A binder for this site on a PemK family transcriptional regulator from Bacillaceae has to cover greasy strand residues while satisfying the acids and lysines around them. Burying the former can pay, but stripping water from a charged group is costly unless a partner takes its place. Nothing here rests on measurement: every structure and every effect on binding is predicted.

The target sequence is: MIKTVKRGEVYLANMDTDVQGVLIVQNNRGNLFSPTTIVLEIKDTKIDYFSLRTIDKSRLIKRVGQLSTYQMQQVSENMTAVILGVREPALV

The starting antibody Fv is: VH: QVQLVQSGPEVKKPGASVKVSCKASGYTFTNYSISWVRQAPGQGLEWLGWISSSSGDTNYAQKFQGRVTMTTDTSTSTASMELRSLRSDDTAVYYCARLDFNSGLDIEHGGSGGMAPWGQGTLVTVSS VL: DIQMTQSPVSLSASVGDRVTITCRASQSIYDGLNWYQQKPGRAPKLLIYYADLLQTGGPSRFSGRGSETEFSLTISSLQPEDFATYYCQQSYSLPFTFGQGTKLEIK

Computed backbone of the complex, before any changes:
Amino acid sequence: MIKTVKRGEVYLANMDTDVQGVLIVQNNRGNLFSPTTIVLEIKDTKIDYFSLRTIDKSRLIKRVGQLSTYQMQQVSENMTAVILGVREPALV
Amino acid sequence: QVQLVQSGPEVKKPGASVKVSCKASGYTFTNYSISWVRQAPGQGLEWLGWISSSSGDTNYAQKFQGRVTMTTDTSTSTASMELRSLRSDDTAVYYCARLDFNSGLDIEHGGSGGMAPWGQGTLVTVSS
Amino acid sequence: DIQMTQSPVSLSASVGDRVTITCRASQSIYDGLNWYQQKPGRAPKLLIYYADLLQTGGPSRFSGRGSETEFSLTISSLQPEDFATYYCQQSYSLPFTFGQGTKLEIK
Repeated sequence: MIKTVKRGEVYLANMDTDVQGVLIVQNNRGNLFSPTTIVLEIKDTKIDYFSLRTIDKSRLIKRVGQLSTYQMQQVSENMTAVILGVREPALV
Repeated sequence: QVQLVQSGPEVKKPGASVKVSCKASGYTFTNYSISWVRQAPGQGLEWLGWISSSSGDTNYAQKFQGRVTMTTDTSTSTASMELRSLRSDDTAVYYCARLDFNSGLDIEHGGSGGMAPWGQGTLVTVSS
Repeated sequence: DIQMTQSPVSLSASVGDRVTITCRASQSIYDGLNWYQQKPGRAPKLLIYYADLLQTGGPSRFSGRGSETEFSLTISSLQPEDFATYYCQQSYSLPFTFGQGTKLEIK
């Protein structure tokens, strides 16, 4: 039973009809106090920035990895561009 | 029903090439990578490589680098593997298999999961 | 390349027995280990992934344990349909590599 998650961790999760990999992107204050977390799905070697989901932590099966601080800076930049529309990627 | 269905058996001469196809159904093809694994008669399993169904990026086992080409056709949900310059020790059953989870990263950063489902296998026989 | 060594190579057992098959990696693979079952003339079937996770729809009598270099697959009460060859496979680094297999036969 997974009770505490951290931003940057990679989990296997029960999603809808199958098990998928997810990256935790919710901040750690939210992760500490909420029964839910916010994830990006990992599909076929890539983080899918269009598959942002809020899920109940009970869907998390197993922690399988953690991105570095440097890798998470890249994720944050991509989320800013794709989800918030602040800076758009060149030639998207 | 998640399913991988492969092309039929092949008989080839040394020096020839063979192309094995693998048609996926029952899932979103571009959400998963496809691995290729072979099994010589009476022997164990040997991994040849994988291809990302969404990007077409490949990663081949070094033993097969230069002789193998993997491709996908997303319009037909089909993966293909071509093995060139065949030798008698290439005689094997060739399987495609879906890589259930592939982060594209090393194990500490996400790694890869198991392979499921597998195609039914394609016997390739190389003989003079 | 990471060598995977299974033990025993073959095993005879009776229905209802508790059976354990082991797999050793030539270097640490953390929990990046999968187990497959293969019956003659059939494709392998995934049983266990990430060392201890049972594949969806898999029988609960199968369990995996281990980390780093030593892993095991246990069948708690052997059934007639469990007679097959079992392979471990590491997914820690490329190329993916398999153990040589353990053939489980009826006594």

Residues are numbered sequentially along each chain, not by an antibody scheme. At the start, heavy-chain Ser33, Ser52, Ser53 and Ser54 hydrogen-bond to the target's Asp44, and heavy-chain Phe101 lies against its Leu12, Gly21, Ile42 and Val64. Light-chain Asp31 and Asp52 form salt bridges with the target's Lys62.

The first step swaps heavy-chain Tyr32 to Arg in CDR-H1, which is predicted to boost binding. The tyrosine hydrogen-bonds to the target's Asp18. Arginine makes this a salt bridge and also bonds to the target's backbone at Val19. Its positive charge and spread of hydrogen-bond donors probably suit this acidic spot better than a neutral hydroxyl. Arg32 is carried forward.

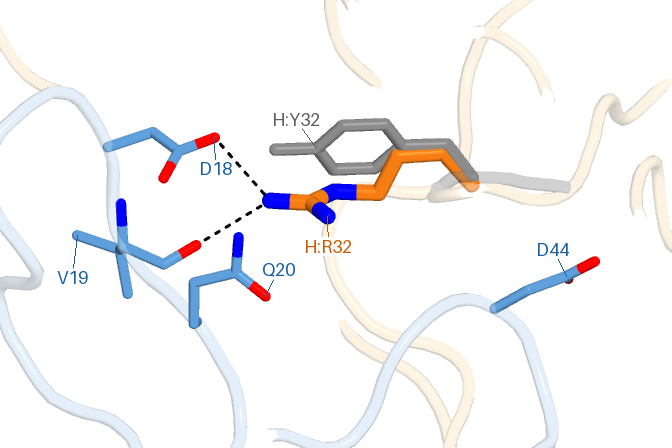
Heavy-chain Tyr32 to Arg, with the old side chain gray, the new one orange, and the target's Asp18, Val19, Gln20 and Asp44 blue. The close-ups each come from a single predicted structure, whose polar contacts are dashed; only those that persist from model to model count as bonds in the text.

Next, heavy-chain Ser52 to Ala and Ser103 to Ile together leave predicted binding about the same as in the best design so far. In CDR-H2, alanine gives up the serine's hydrogen bond to the target's Asp44. In CDR-H3, isoleucine settles against the target's Val10 and Val64, where serine made little contact. Heavy-chain Asp106 and Ile107 gain contacts too, but Phe101 loses much of its packing. Gains and losses may cancel, and neither swap is kept.

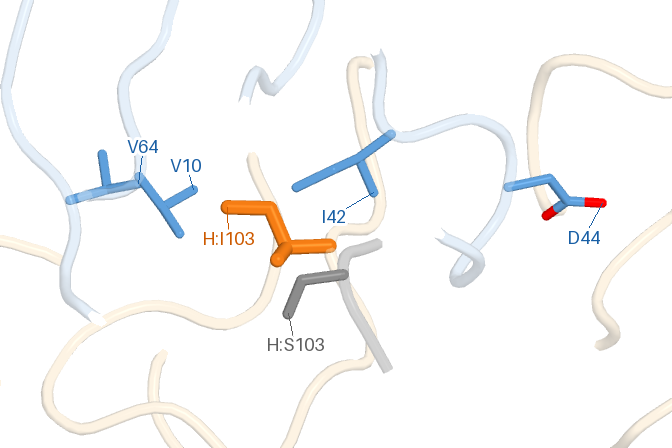
Heavy-chain Ser103 to Ile, with the target's Val10, Ile42, Asp44 and Val64.

With heavy-chain Ser55 to Asp in CDR-H2, the modelled interaction gets stronger. Serine only brushes the target's Asp44 and Lys46, whereas aspartate rests against Lys46 and forms a salt bridge with it. That attraction apparently outweighs having a like charge near Asp44. Asp55 stays.

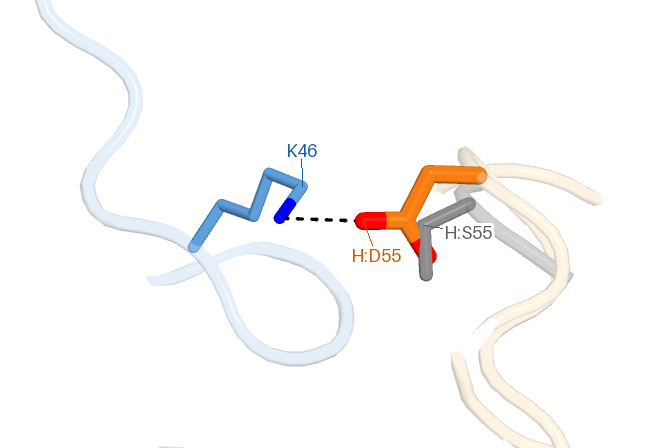
Heavy-chain Ser55 to Asp, with the target's Lys46.

The following step pairs heavy-chain Ser103 to Pro with Asp106 to Asn, both in CDR-H3, and predicted binding is improved. Proline, like serine, hardly meets the target. Asn106 makes a backbone hydrogen bond to the target's Gln71, where aspartate had no lasting contact. Elsewhere, heavy-chain Arg32 bonds to the target's Gln20, Phe101 reaches its Val10, and Glu108 pairs backbone to backbone with its Gln66. A stiffer, less negative loop may seat better, though the credit cannot be divided between the swaps. Both join the best design so far.

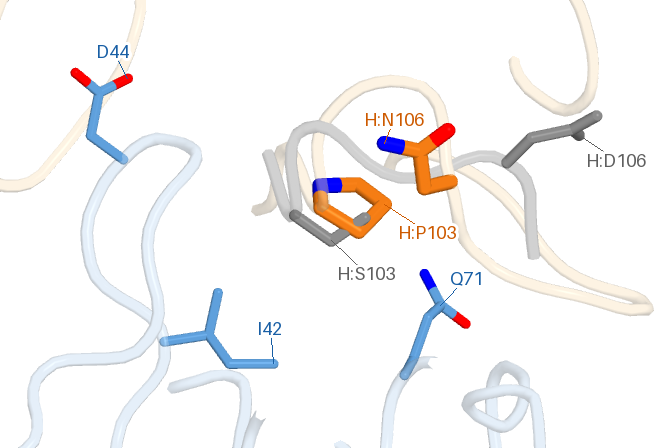
Heavy-chain Ser103 to Pro and Asp106 to Asn, with the target's Ile42, Asp44 and Gln71.

Heavy-chain Asn31 to Asp, combined with Leu99 to Ile, makes no real difference to predicted binding. Either residue at CDR-H1 position 31 leans on the target's Lys43 and bonds backbone to backbone with its Asp44, and the added charge finds no salt bridge. Position 99, in CDR-H3, stays clear of the target. Heavy-chain Asn102 gains a backbone bond to the target's Thr45, while Ser54 loses packing on its Asp44. The pair is set aside.

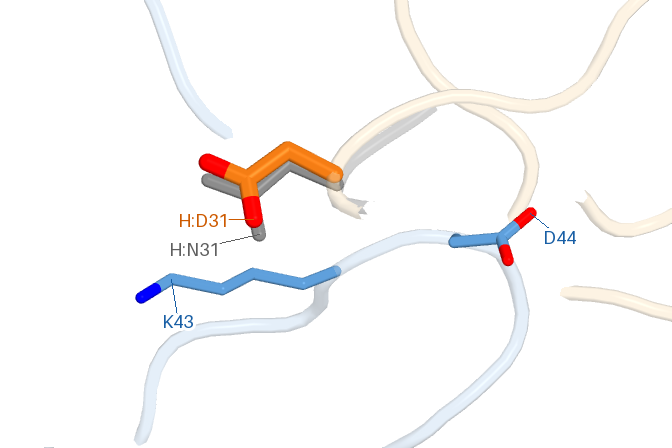
Heavy-chain Asn31 to Asp, with the target's Lys43 and Asp44.

Swapping heavy-chain Asn102 to Tyr in CDR-H3 is predicted to diminish binding sharply. Asparagine fits against the target's Thr45, but tyrosine only grazes Thr45 and Asp44, and heavy-chain Arg32 loses its bond to the target's Gln20. The ring is probably too bulky to sit where the small amide does. Asn102 remains.

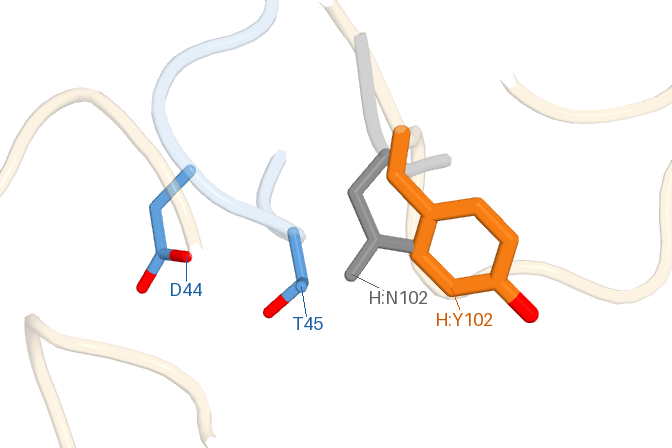
Heavy-chain Asn102 to Tyr, with the target's Asp44 and Thr45.

When heavy-chain Asn31 to Asp is paired with Leu105 to Gly, predicted binding is essentially unchanged. Asp31 again reproduces asparagine's contacts with the target's Lys43 and Asp44, which suggests that they do not depend on charge. Neither residue at CDR-H3 position 105 engages the target steadily. Neither swap is adopted.

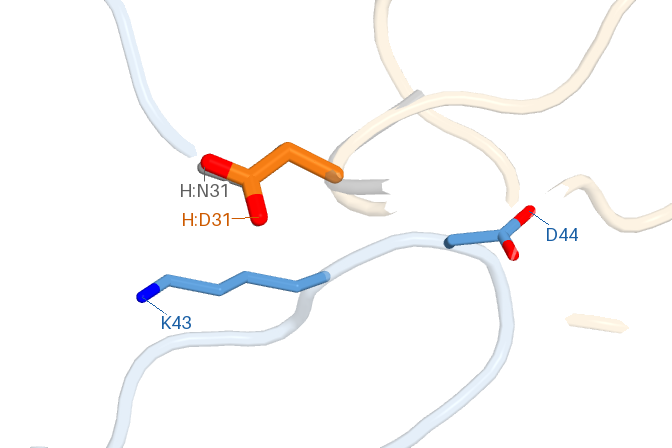
Heavy-chain Asn31 to Asp, with the target's Lys43 and Asp44.

On its own, heavy-chain Leu99 to Ile leaves the modelled interaction about as strong as before. These similar hydrophobic side chains both lack steady contact with the target, so the different branching seems to matter little. Leucine stays.

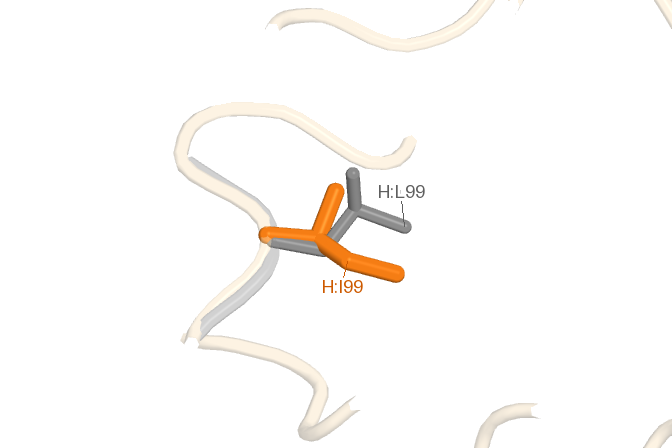
Heavy-chain Leu99 to Ile, with no target residue near enough to draw.

Predicted binding also holds level with heavy-chain Asp100 to Ile in CDR-H3. Neither side chain holds on to the target. Heavy-chain Arg98 gains a salt bridge to the target's Asp18, perhaps freed by the removal of a nearby acid, but this brings no net benefit and the swap is dropped.

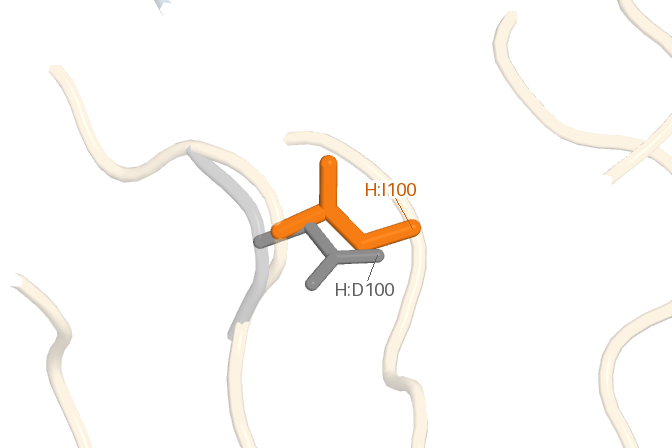
Heavy-chain Asp100 to Ile, with no target residue in drawing range.

Heavy-chain Asn31 to Asp together with light-chain Leu94 to Pro leaves predicted binding much as it was. Position 31 keeps its usual contacts with the target's Lys43 and Asp44, and position 94, in CDR-L3, has no stable contact before or after. The best design so far stands.

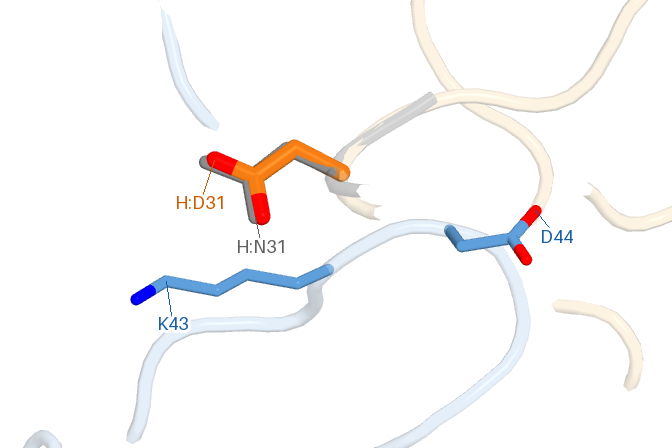
Heavy-chain Asn31 to Asp, with the target's Lys43 and Asp44.

With light-chain Leu94 to Pro alone, the modelled interaction gets weaker. The position still lies off the interface, yet heavy-chain Asn106 loses its backbone bond to the target's Gln71. The effect may be indirect, and the contacts do not explain why it is absent when heavy-chain Asp31 is present. Leu94 is retained.

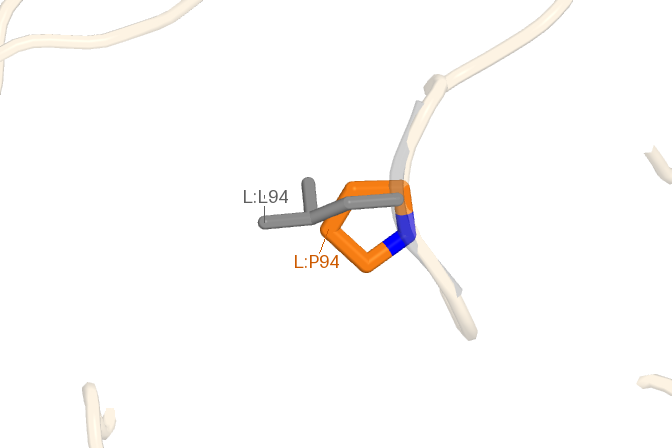
Light-chain Leu94 to Pro, with no target residue close enough to show.

Heavy-chain Ile107 to Thr, in CDR-H3, reduces predicted binding. Isoleucine packs against the target's Val10, Gly65 and Gln66, while threonine merely skims the stretch from Gly65 to Leu67. Hydrogen bonds from heavy-chain Glu108 to the target's Gln66 and from Arg32 to its Gln20 also go. The smaller, more polar side chain likely anchors the loop less well, and Ile107 stays.

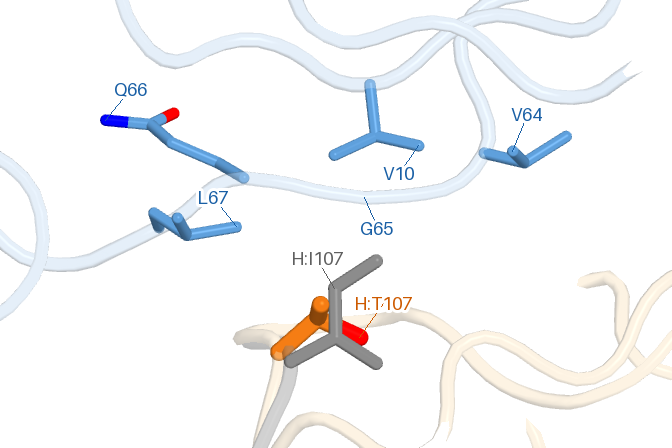
Heavy-chain Ile107 to Thr, with the target's Val10 and Val64 through Leu67.

Changing heavy-chain Ser33 to His in CDR-H1 makes the modelled interaction much weaker. Histidine keeps serine's backbone and side-chain bonds to the target's Asp44 and adds packing there, and heavy-chain Phe101 gains contact with the target's Gln20. However, heavy-chain Ser53 loses its backbone bond to Asp44, Trp50 comes off the target's Thr45, and Arg32 releases Gln20. The ring seems to crowd a closely fitted site, so the swap is discarded.

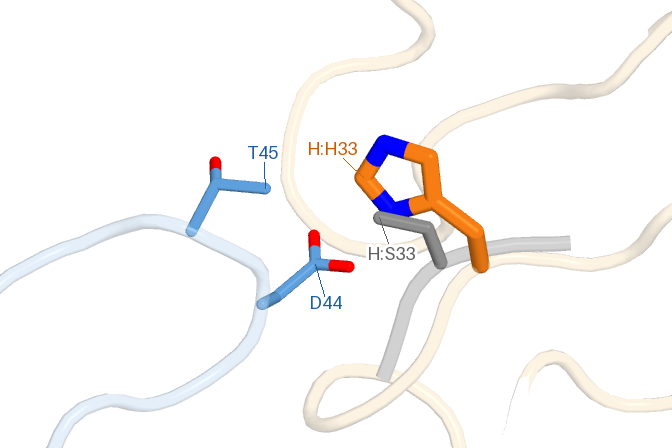
Heavy-chain Ser33 to His, with the target's Asp44 and Thr45.

Heavy-chain Pro103 to Ile is predicted to diminish binding. Proline has only glancing contact with the target's Thr45, and isoleucine does little more, brushing Val10, Ile42 and Thr45. Heavy-chain Arg32, Asn106 and Ile107 lose their contacts with the target's Gln20, Gln71 and Gly65, respectively. Since isoleucine also brought no net gain alongside heavy-chain Ala52, loop shape probably matters more here than hydrophobic bulk. Proline is kept.

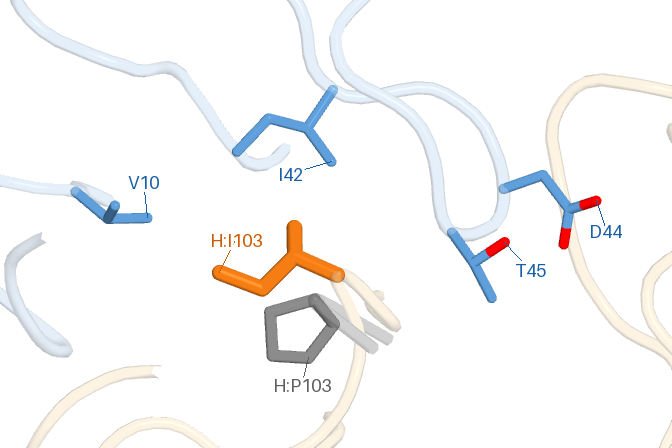
Heavy-chain Pro103 to Ile, with the target's Val10, Ile42, Asp44 and Thr45.

For heavy-chain Ser33 to Asn, predicted binding is greatly reduced. The backbone bond to the target's Asp44 survives, but the side-chain bond does not. Heavy-chain Arg32, Trp50 and Phe101 also lose touch with the target's Gln20, Thr45 and Val10, respectively. Histidine keeps the side-chain bond and still fares poorly, so serine's small size is the likelier common explanation. Ser33 remains.

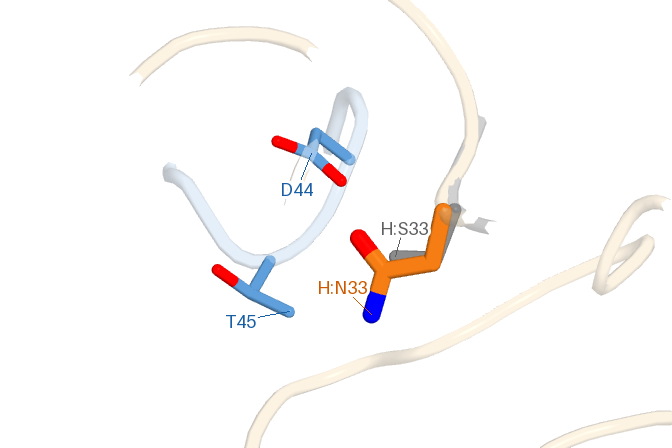
Heavy-chain Ser33 to Asn, with the target's Asp44 and Thr45.

The best design overall carries heavy-chain Tyr32 to Arg, Ser55 to Asp, Ser103 to Pro and Asp106 to Asn. Its predicted binding is greatly improved over the start, and its interface is modelled with confidence.

Its sequence is: VH: QVQLVQSGPEVKKPGASVKVSCKASGYTFTNRSISWVRQAPGQGLEWLGWISSSDGDTNYAQKFQGRVTMTTDTSTSTASMELRSLRSDDTAVYYCARLDFNPGLNIEHGGSGGMAPWGQGTLVTVSS VL: DIQMTQSPVSLSASVGDRVTITCRASQSIYDGLNWYQQKPGRAPKLLIYYADLLQTGGPSRFSGRGSETEFSLTISSLQPEDFATYYCQQSYSLPFTFGQGTKLEIK

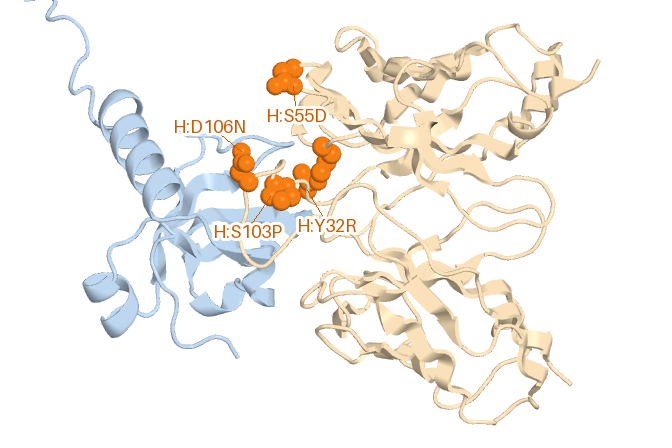
The whole final complex, with the target pale blue, the binder pale orange, and side chains that differ from the start as orange spheres.

Against this target, the predictions favor opposite charges placed within reach of their partners: heavy-chain Arg32 for the target's Asp18, and Asp55 for its Lys46. Around the target's Asp44 and Thr45 they favor compact polar residues, notably heavy-chain Ser33 and Asn102, backed by the serines of CDR-H2. The strand surface around the target's Val10 suits hydrophobic side chains, supplied by heavy-chain Phe101 and Ile107, in a loop that carries Pro103 and Asn106. Light-chain Asp31 and Asp52 pair with the target's Lys62, while Tyr49, Tyr50 and Leu53 cover the neighbouring surface, although no swap tests these positions.

The predictions argue against larger side chains at heavy-chain positions 33 and 102, a small polar one at 107, isoleucine in place of Pro103, and proline alone at light-chain position 94. The swaps tried at heavy-chain positions 31, 99, 100 and 105 offer no predicted gain.